A nanobody against a DUF7079 family protein

A phenylalanine projects from a helix of the target, a DUF7079 family protein from Pseudomonadota, and the starting nanobody gathered both loop and framework side chains around its ring. Other aromatic residues lie beside it, and arginines border the patch.

Target sequence: MKSRDQQAPEPLTAERLEVWTVLSELFLDTELSDGDLRRIAANLRESPYAPAEIGRILRSEVMPAFGANLASVAGEWTPWSEDEVRAIMTRSLHGNRIARWFAAFFAWRMIREDWRRIEAMLE

Starting nanobody: QVQLVESGGGLVQAGGSLRLSCAASGFTSSIYIMAWYRQAPGKEREWVAAIFSIGGATRYADSVKGRFTISRDNAKNTVYLQMNSLKPEDTAVYYCNVFTMDEDYDYDDYWGQGTQVTVSA

Co-folded model of the target and the binder:
Amino acid sequence: MKSRDQQAPEPLTAERLEVWTVLSELFLDTELSDGDLRRIAANLRESPYAPAEIGRILRSEVMPAFGANLASVAGEWTPWSEDEVRAIMTRSLHGNRIARWFAAFFAWRMIREDWRRIEAMLE
Amino acid sequence: QVQLVESGGGLVQAGGSLRLSCAASGFTSSIYIMAWYRQAPGKEREWVAAIFSIGGATRYADSVKGRFTISRDNAKNTVYLQMNSLKPEDTAVYYCNVFTMDEDYDYDDYWGQGTQVTVSA
């Protein structure tokens, strides 16, 4: 019998990478419109994860990784590709735990309003 | 109930020093960041310094590096901001902030009421 442990997704599964990629849009250096937020929510609803788990993935994985990009290149911004997201997440998962927590500290304030709106759409 | 009480603000001449204190109570998370922010009139609140609850790691905004030191009293949940070589541009309301995380990565933040720092030329 395979228990709940088998249902815990591996960080590098195709399903996890897709969720990471969609969530990474919250960290673009551009204003997200209501239409952008609805599209993000729709993409997240197609994932196999419950809304609470998507929230946990954002907080524990994406924020520590993408918060460190606060000082990244300025200018017009297009979404990160899956290959770029994979590289960023791989470096973050091997990163210093304290540095990851400081990154989350900064990221939370940047994105929490947009996330609150998306989260409401997932329910 | 989380409470944050700042003290130590005041009027000081440029080149002088002040020490801010923030006493925190009412939270139980063992993983948290205590920080100082400031807000000058007509400007957005900006981060100044932060200290991590475990290990005492610190981070500073570039505008204050070498002049400000954040420290923590491990026994009292109190954070201090030692501000040296003060400049008129440091004039602001200084806010204490606690950012908490539990083992489920549920984040919260809490803010004090602020303490005024005025640096005269």

That phenylalanine is target Phe105. Numbering runs sequentially along each chain, without an antibody scheme, and every replacement was made in the binder. All structures and changes in binding described here were computed, and none was measured.

The first round changed phenylalanine 99 to glycine and aspartate 109 to tyrosine, both in CDR3, and predicted binding was greatly reduced. Binder Phe99 had rested against target Ala104, Phe105 and Trp108, while Asp109 formed salt bridges with target Arg109 and Arg112. The variant could not be placed reliably, and the loss of either the ring or the charge may have been responsible. The starting design remained the current lead.

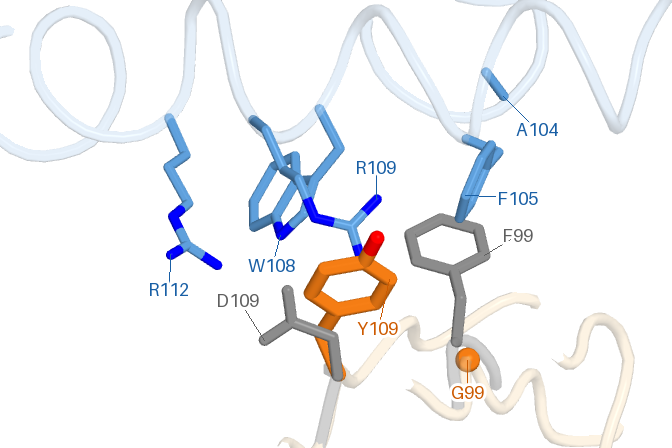
Phenylalanine 99 to glycine and aspartate 109 to tyrosine, overlaid on the earlier pose, with old side chains gray, new ones orange, and target Ala104, Phe105, Trp108, Arg109 and Arg112 blue. The close-ups each come from a single predicted structure, whose polar contacts are dashed; the text follows the consensus of the predictions, so the two can differ.

With methionine 101 changed to aspartate and aspartate 109 to arginine, the nanobody was predicted to bind far worse. Its CDR3 Met101 had lain against target Trp101. No dependable pose emerged, plausibly because one replacement put a charge beside an aromatic ring and the other set a positive side chain facing the target's arginines.

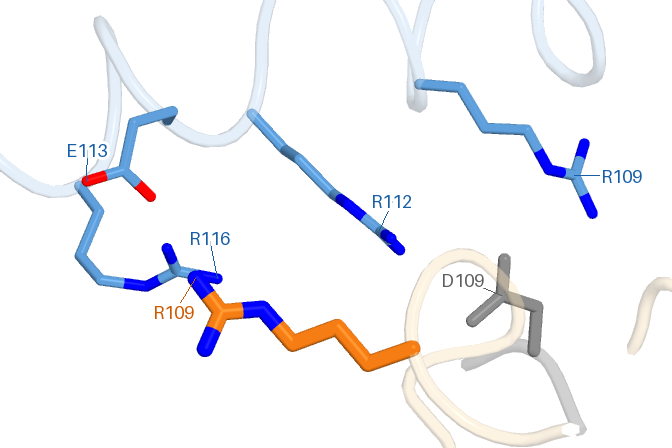
Aspartate 109 to arginine, overlaid on the earlier pose near target Arg109, Arg112, Glu113 and Arg116.

Changing tyrosine 32 to leucine in CDR1 left predicted binding essentially unchanged. The tyrosine had made no steady contact, whereas the leucine reached target Trp101, and binder Asp104 gained a backbone hydrogen bond to target Arg59. Binder Ile31 lost its contact with the tryptophan, however, so one aliphatic group may simply have stood in for another. The replacement was not kept.

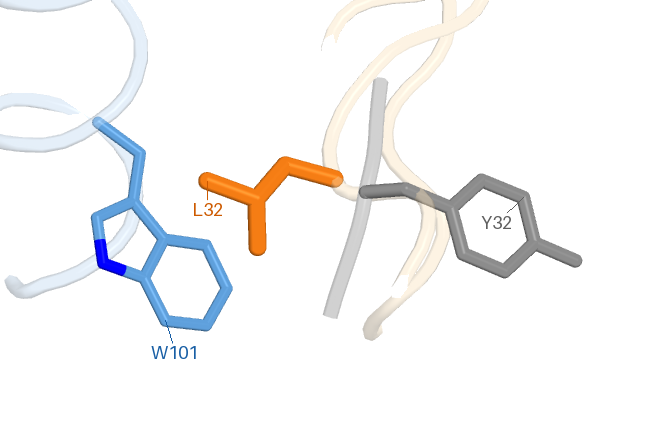
Tyrosine 32 to leucine beside target Trp101.

The next round combined tyrosine 32 to leucine with aspartate 106 to asparagine, and predicted binding was improved. In CDR3, the aspartate's salt bridge to target Arg59 became a hydrogen bond from the neutral amide. Binder Leu32 again took over from Ile31 on target Trp101, now joined by binder Ile54, and the backbone bond from binder Asp104 reappeared. Binder Trp47 replaced Ala50 against target Phe102. Since the leucine alone had made little difference, the asparagine probably mattered, by itself or together with it. This variant became the current lead.

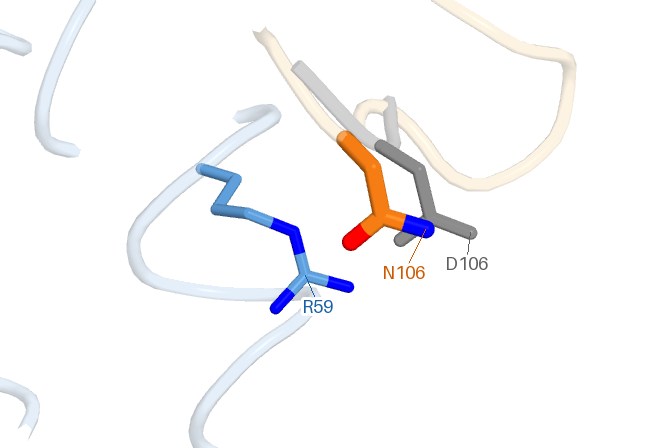
Aspartate 106 to asparagine beside target Arg59.

Converting tyrosine 107 to arginine was predicted to weaken binding severely. This CDR3 tyrosine had nestled among target Arg59, Met63, Ala104 and Trp108 and hydrogen-bonded to the backbone of that arginine. The variant had no reliable pose. A flexible, positive side chain probably could not substitute for a ring spanning separate helical segments of the target.

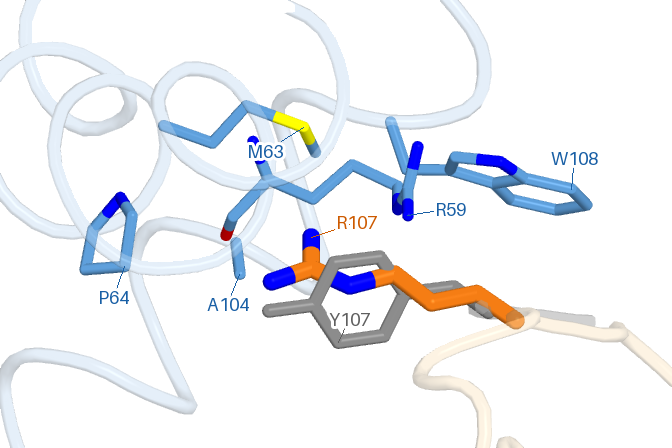
Tyrosine 107 to arginine, overlaid on the earlier pose among target Arg59, Met63, Pro64, Ala104 and Trp108.

When phenylalanine 52 was changed to alanine and glutamate 103 to aspartate, the modelled interface improved. The CDR2 phenylalanine had touched target Ile98, Trp101 and Phe102, and the alanine retained only Phe102. Binder Ile33 now reached target Trp101, and binder Ala50 returned to target Phe102 in place of Trp47. In CDR3, Glu103 had only grazed target Arg56, and the aspartate made no steady contact. Removing the ring may have let its neighbours settle closer, although neither replacement was tested alone. Both entered the current lead.

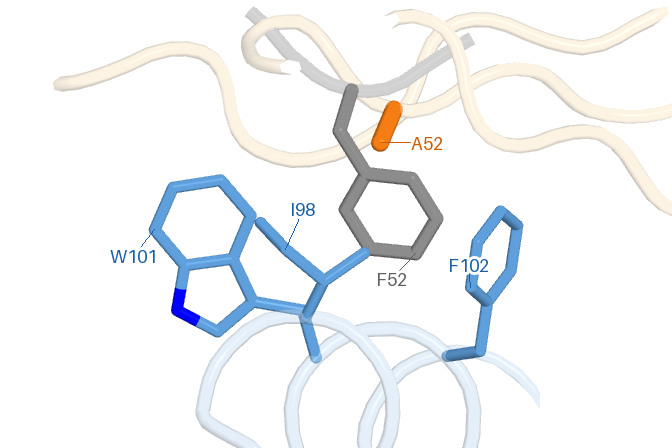
Phenylalanine 52 to alanine beside target Ile98, Trp101 and Phe102.

Tyrosine 107 to serine, paired with aspartate 109 to tryptophan, sharply reduced predicted binding. The serine merely brushed target Arg59, giving up the tyrosine's broad packing and hydrogen bond. The tryptophan lay against target Phe105 and Trp108, but the aspartate had already touched Trp108 in the current lead while also pairing with target Arg109. The new aromatic contact apparently could not repay the combined losses.

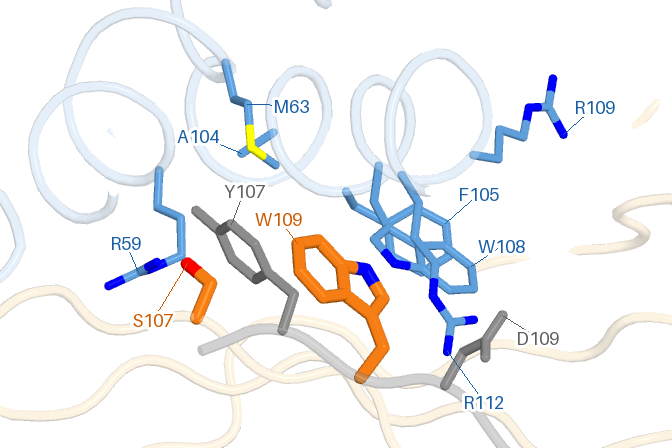
Tyrosine 107 to serine and aspartate 109 to tryptophan, with target Arg59, Met63, Phe105, Trp108 and Arg109.

Predicted binding was about the same after glycine 55 was changed to glutamate. This CDR2 position went from no steady contact to a glancing one with target Ile98, while binder Ala50 slipped off target Phe102. The carboxylate found no charged partner on the target, and the glycine was retained.

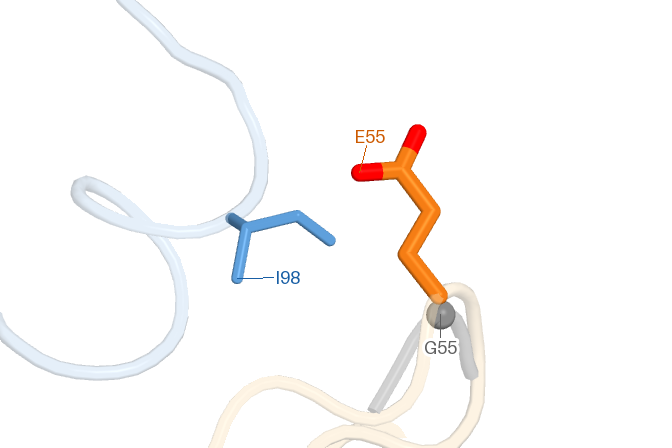
Glycine 55 to glutamate near target Ile98.

A variant changing leucine 32 to tyrosine and alanine 52 to serine was predicted to bind worse. The restored tyrosine lost the leucine's contact with target Trp101, although binder Ile31 and Met101 moved against that ring. The serine still touched target Phe102, and binder Asp109 lost its packing against target Trp108. The cost could have come from removing the leucine, from placing a hydroxyl on a nonpolar surface, or from both.

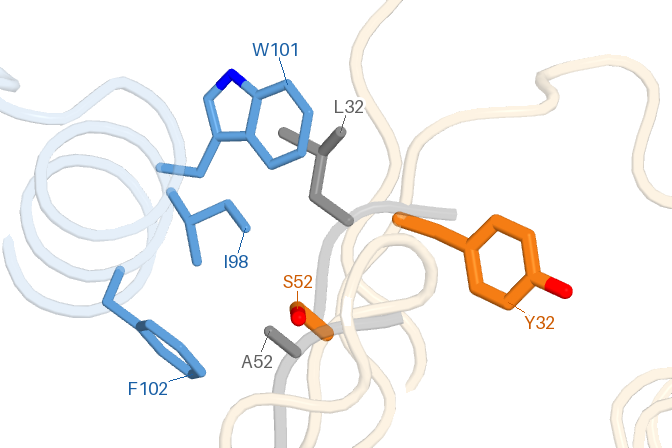
Leucine 32 to tyrosine and alanine 52 to serine, with target Ile98, Trp101 and Phe102.

Glycine 56 to asparagine, in CDR2, made no appreciable difference to predicted binding. Neither residue engaged the target steadily, which probably explains the tolerance. The current lead stayed as it was.

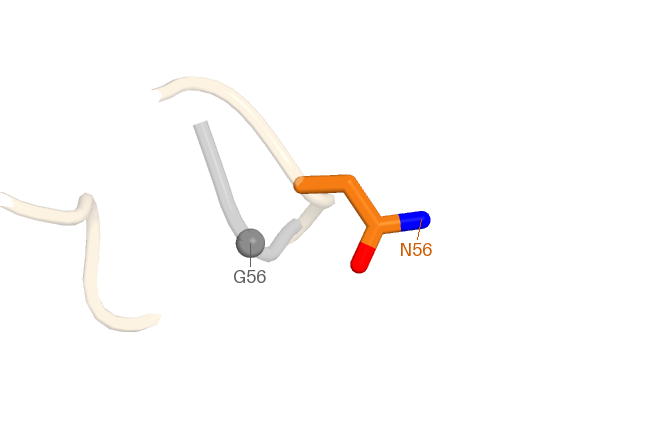
Glycine 56 to asparagine, with no target residue close enough to be drawn.

After serine 53 was changed to glutamine and tyrosine 105 to arginine, the modelled interface deteriorated. Binder position 53 only skimmed target Trp101 in either form. At position 105 in CDR3, the backbone hydrogen bond to target Arg59 survived, but packing against target Ser60 did not. Binder Ile33 and Ala50 lost contact with target Trp101 and Phe102, respectively, and binder Asp104 lost its backbone bond. Repulsion between the new arginine and target Arg59 may have contributed.

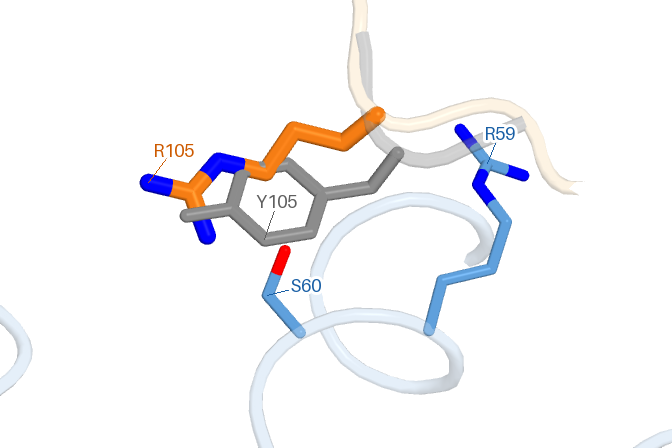
Tyrosine 105 to arginine beside target Arg59 and Ser60.

Changing the binder's own arginine 59 to valine left predicted binding much as before. The CDR2 arginine had leaned on target Phe102. Valine kept that contact and added target Phe106, while binder Ala50 lost its hold on target Phe102. The positive charge thus seemed dispensable, but the valine was not carried forward.

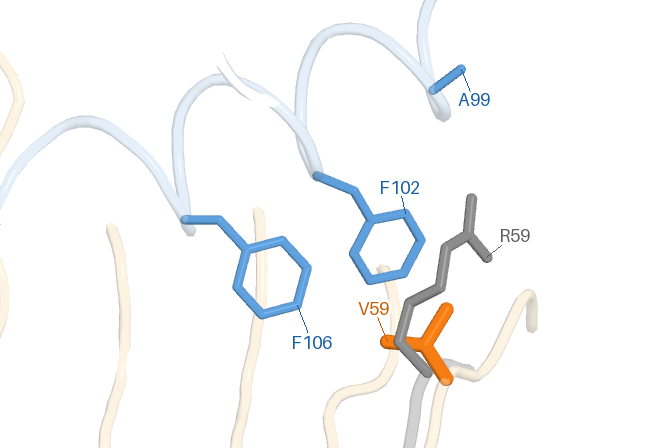
Binder arginine 59 to valine beside target Ala99, Phe102 and Phe106.

Alanine 57 to glutamine and tyrosine 105 to histidine together had little effect on predicted binding. The CDR2 alanine had grazed target Ile98 and Phe102, and the glutamine packed more fully against Ile98. The histidine preserved both the backbone bond to target Arg59 and the contact with target Ser60, suggesting that another ring could serve there. Neither replacement was adopted.

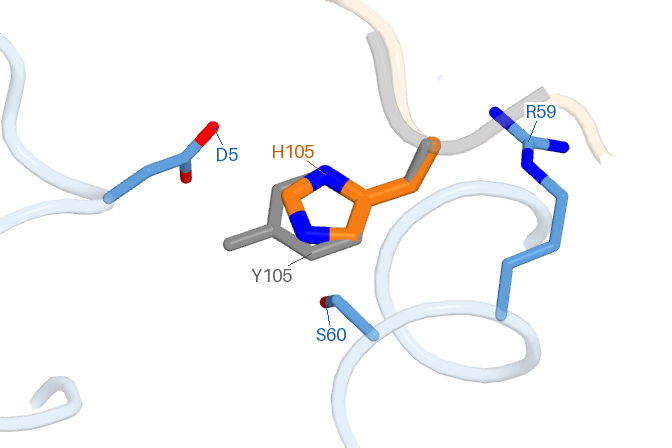
Tyrosine 105 to histidine, with target Asp5, Arg59 and Ser60.

Changing aspartate 108 to tyrosine and aspartate 109 to proline was predicted to weaken binding greatly. Binder Asp108 had made only marginal contact with target Trp108, whereas Asp109 packed against that ring and paired with target Arg109. The variant could not be positioned with confidence. It removed negative charge near the target's arginines, and the proline may also have distorted CDR3.

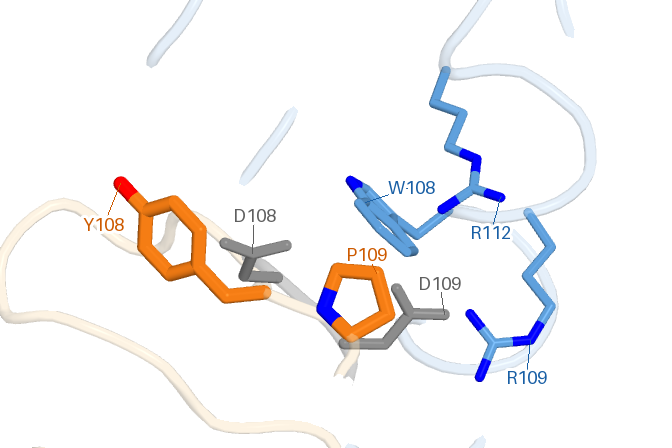
Aspartate 108 to tyrosine and aspartate 109 to proline, overlaid on the earlier pose near target Trp108, Arg109 and Arg112.

With asparagine 97 changed to alanine and aspartate 104 to glycine, both in CDR3, the design was predicted to bind much worse. The alanine could not keep the asparagine's hydrogen bond to target Arg109, and binder Ala50 parted from target Phe102. The glycine retained the backbone bond to target Arg59. The missing hydrogen bond or a more flexible loop could have been at fault, though the contacts alone hardly explain so large a drop.

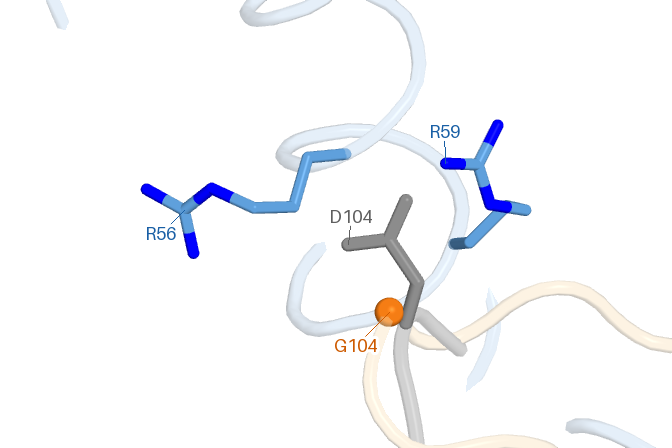
Aspartate 104 to glycine near target Arg56 and Arg59.

Alanine 52 to phenylalanine and arginine 59 to tryptophan made the modelled interface deteriorate markedly. Both original CDR2 residues had touched target Phe102. The new phenylalanine instead met target Ile98 and Trp101, and the tryptophan met target Ile98 and Phe102. Meanwhile binder Ile33 and Ile54 lost target Trp101, and binder Trp47 lost target Phe105, as though the added bulk had crowded out existing packing.

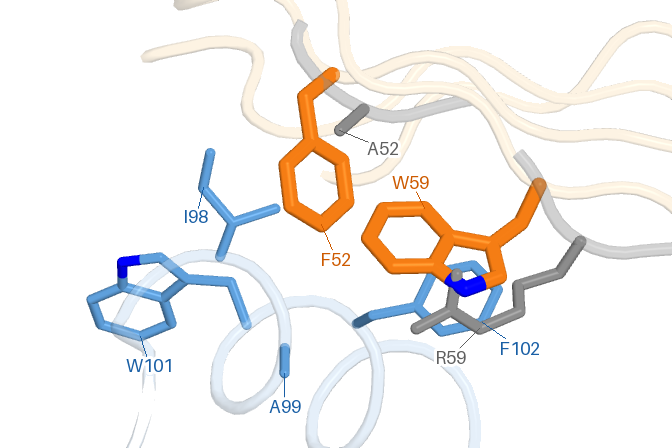
Alanine 52 to phenylalanine and binder arginine 59 to tryptophan, with target Ile98, Ala99, Trp101 and Phe102.

The following round changed isoleucine 33 to arginine and aspartate 104 to glutamate, and predicted binding was severely reduced. The CDR1 isoleucine had sat among target Trp101, Phe102 and Phe105, while the aspartate bonded through its backbone to target Arg59. No trustworthy pose was found. Burying a charge among those rings seems a likelier cause than lengthening an acidic side chain, but the effects were not separated.

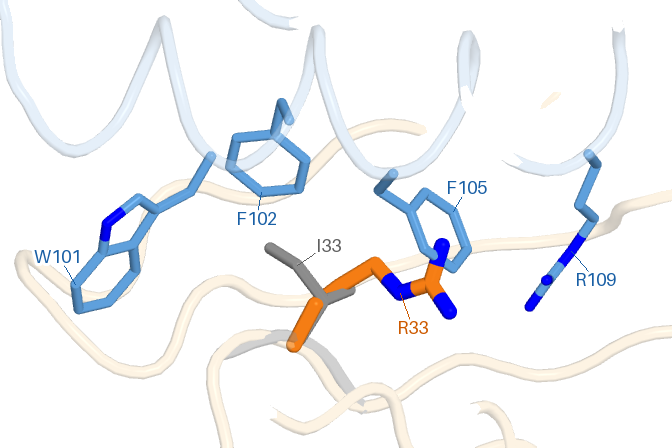
Isoleucine 33 to arginine, overlaid on the earlier pose among target Trp101, Phe102, Phe105 and Arg109.

Alanine 35 to tryptophan, in CDR1, was predicted to strengthen binding. The alanine had touched only target Phe105, whereas the indole spread across target Phe102, Phe105 and Phe106. Binder Ile33 and Trp47 gave up their contacts with target Phe105, and binder Tyr37 lost its hydrogen bond to target Arg109. The broad ring apparently filled space that a methyl group could not, outweighing those losses, and this variant became the current lead.

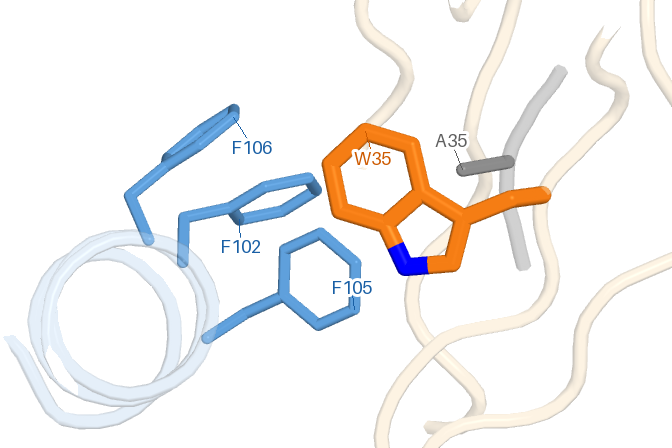
Alanine 35 to tryptophan beside target Phe102, Phe105 and Phe106.

That design was the best overall, carrying Leu32, Trp35, Ala52, Asp103 and Asn106. It had a confidently modelled interface and was predicted to bind far better than the starting nanobody.

Final nanobody: QVQLVESGGGLVQAGGSLRLSCAASGFTSSILIMWWYRQAPGKEREWVAAIASIGGATRYADSVKGRFTISRDNAKNTVYLQMNSLKPEDTAVYYCNVFTMDDDYNYDDYWGQGTQVTVSA

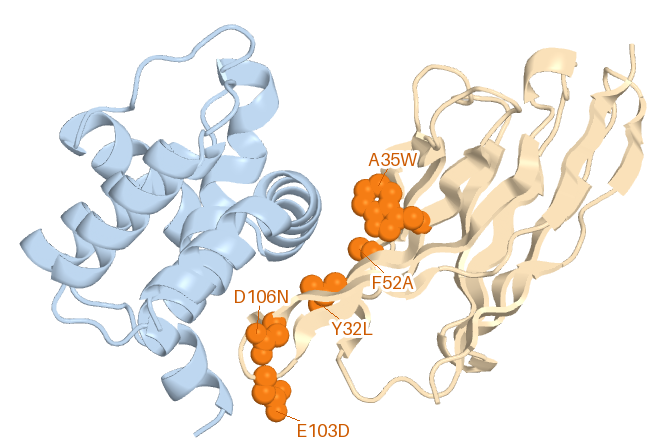
The whole final complex, with the target pale blue, the binder pale orange and the side chains that differ from the start as orange spheres.

The predictions favored a fitted nonpolar surface over target Trp101, Phe102, Phe105 and Phe106. The binder supplied it with tryptophan at 35, aliphatic residues at 32, 33 and 54, and small ones at 50 and 52. In CDR3, they favored keeping aromatic Phe99 and Tyr107 against target Ala104 and Trp108. Target Arg59 was best met by a neutral amide at binder position 106 and by the backbone at 104 and 105. On the other side, the favored binder kept Asn97 and an acidic Asp109, the latter pairing with target Arg109 and Arg112.

The predictions argued against losing the binder's ring at 107, and every variant lacking Asp109 fared far worse, although each carried another replacement. With the same caution about paired changes, they disfavored arginine at binder positions 33 and 105, glycine at 99, and large rings at 52 and 59 together. Binder positions 55 to 57 accepted the polar side chains tried there but offered no predicted gain.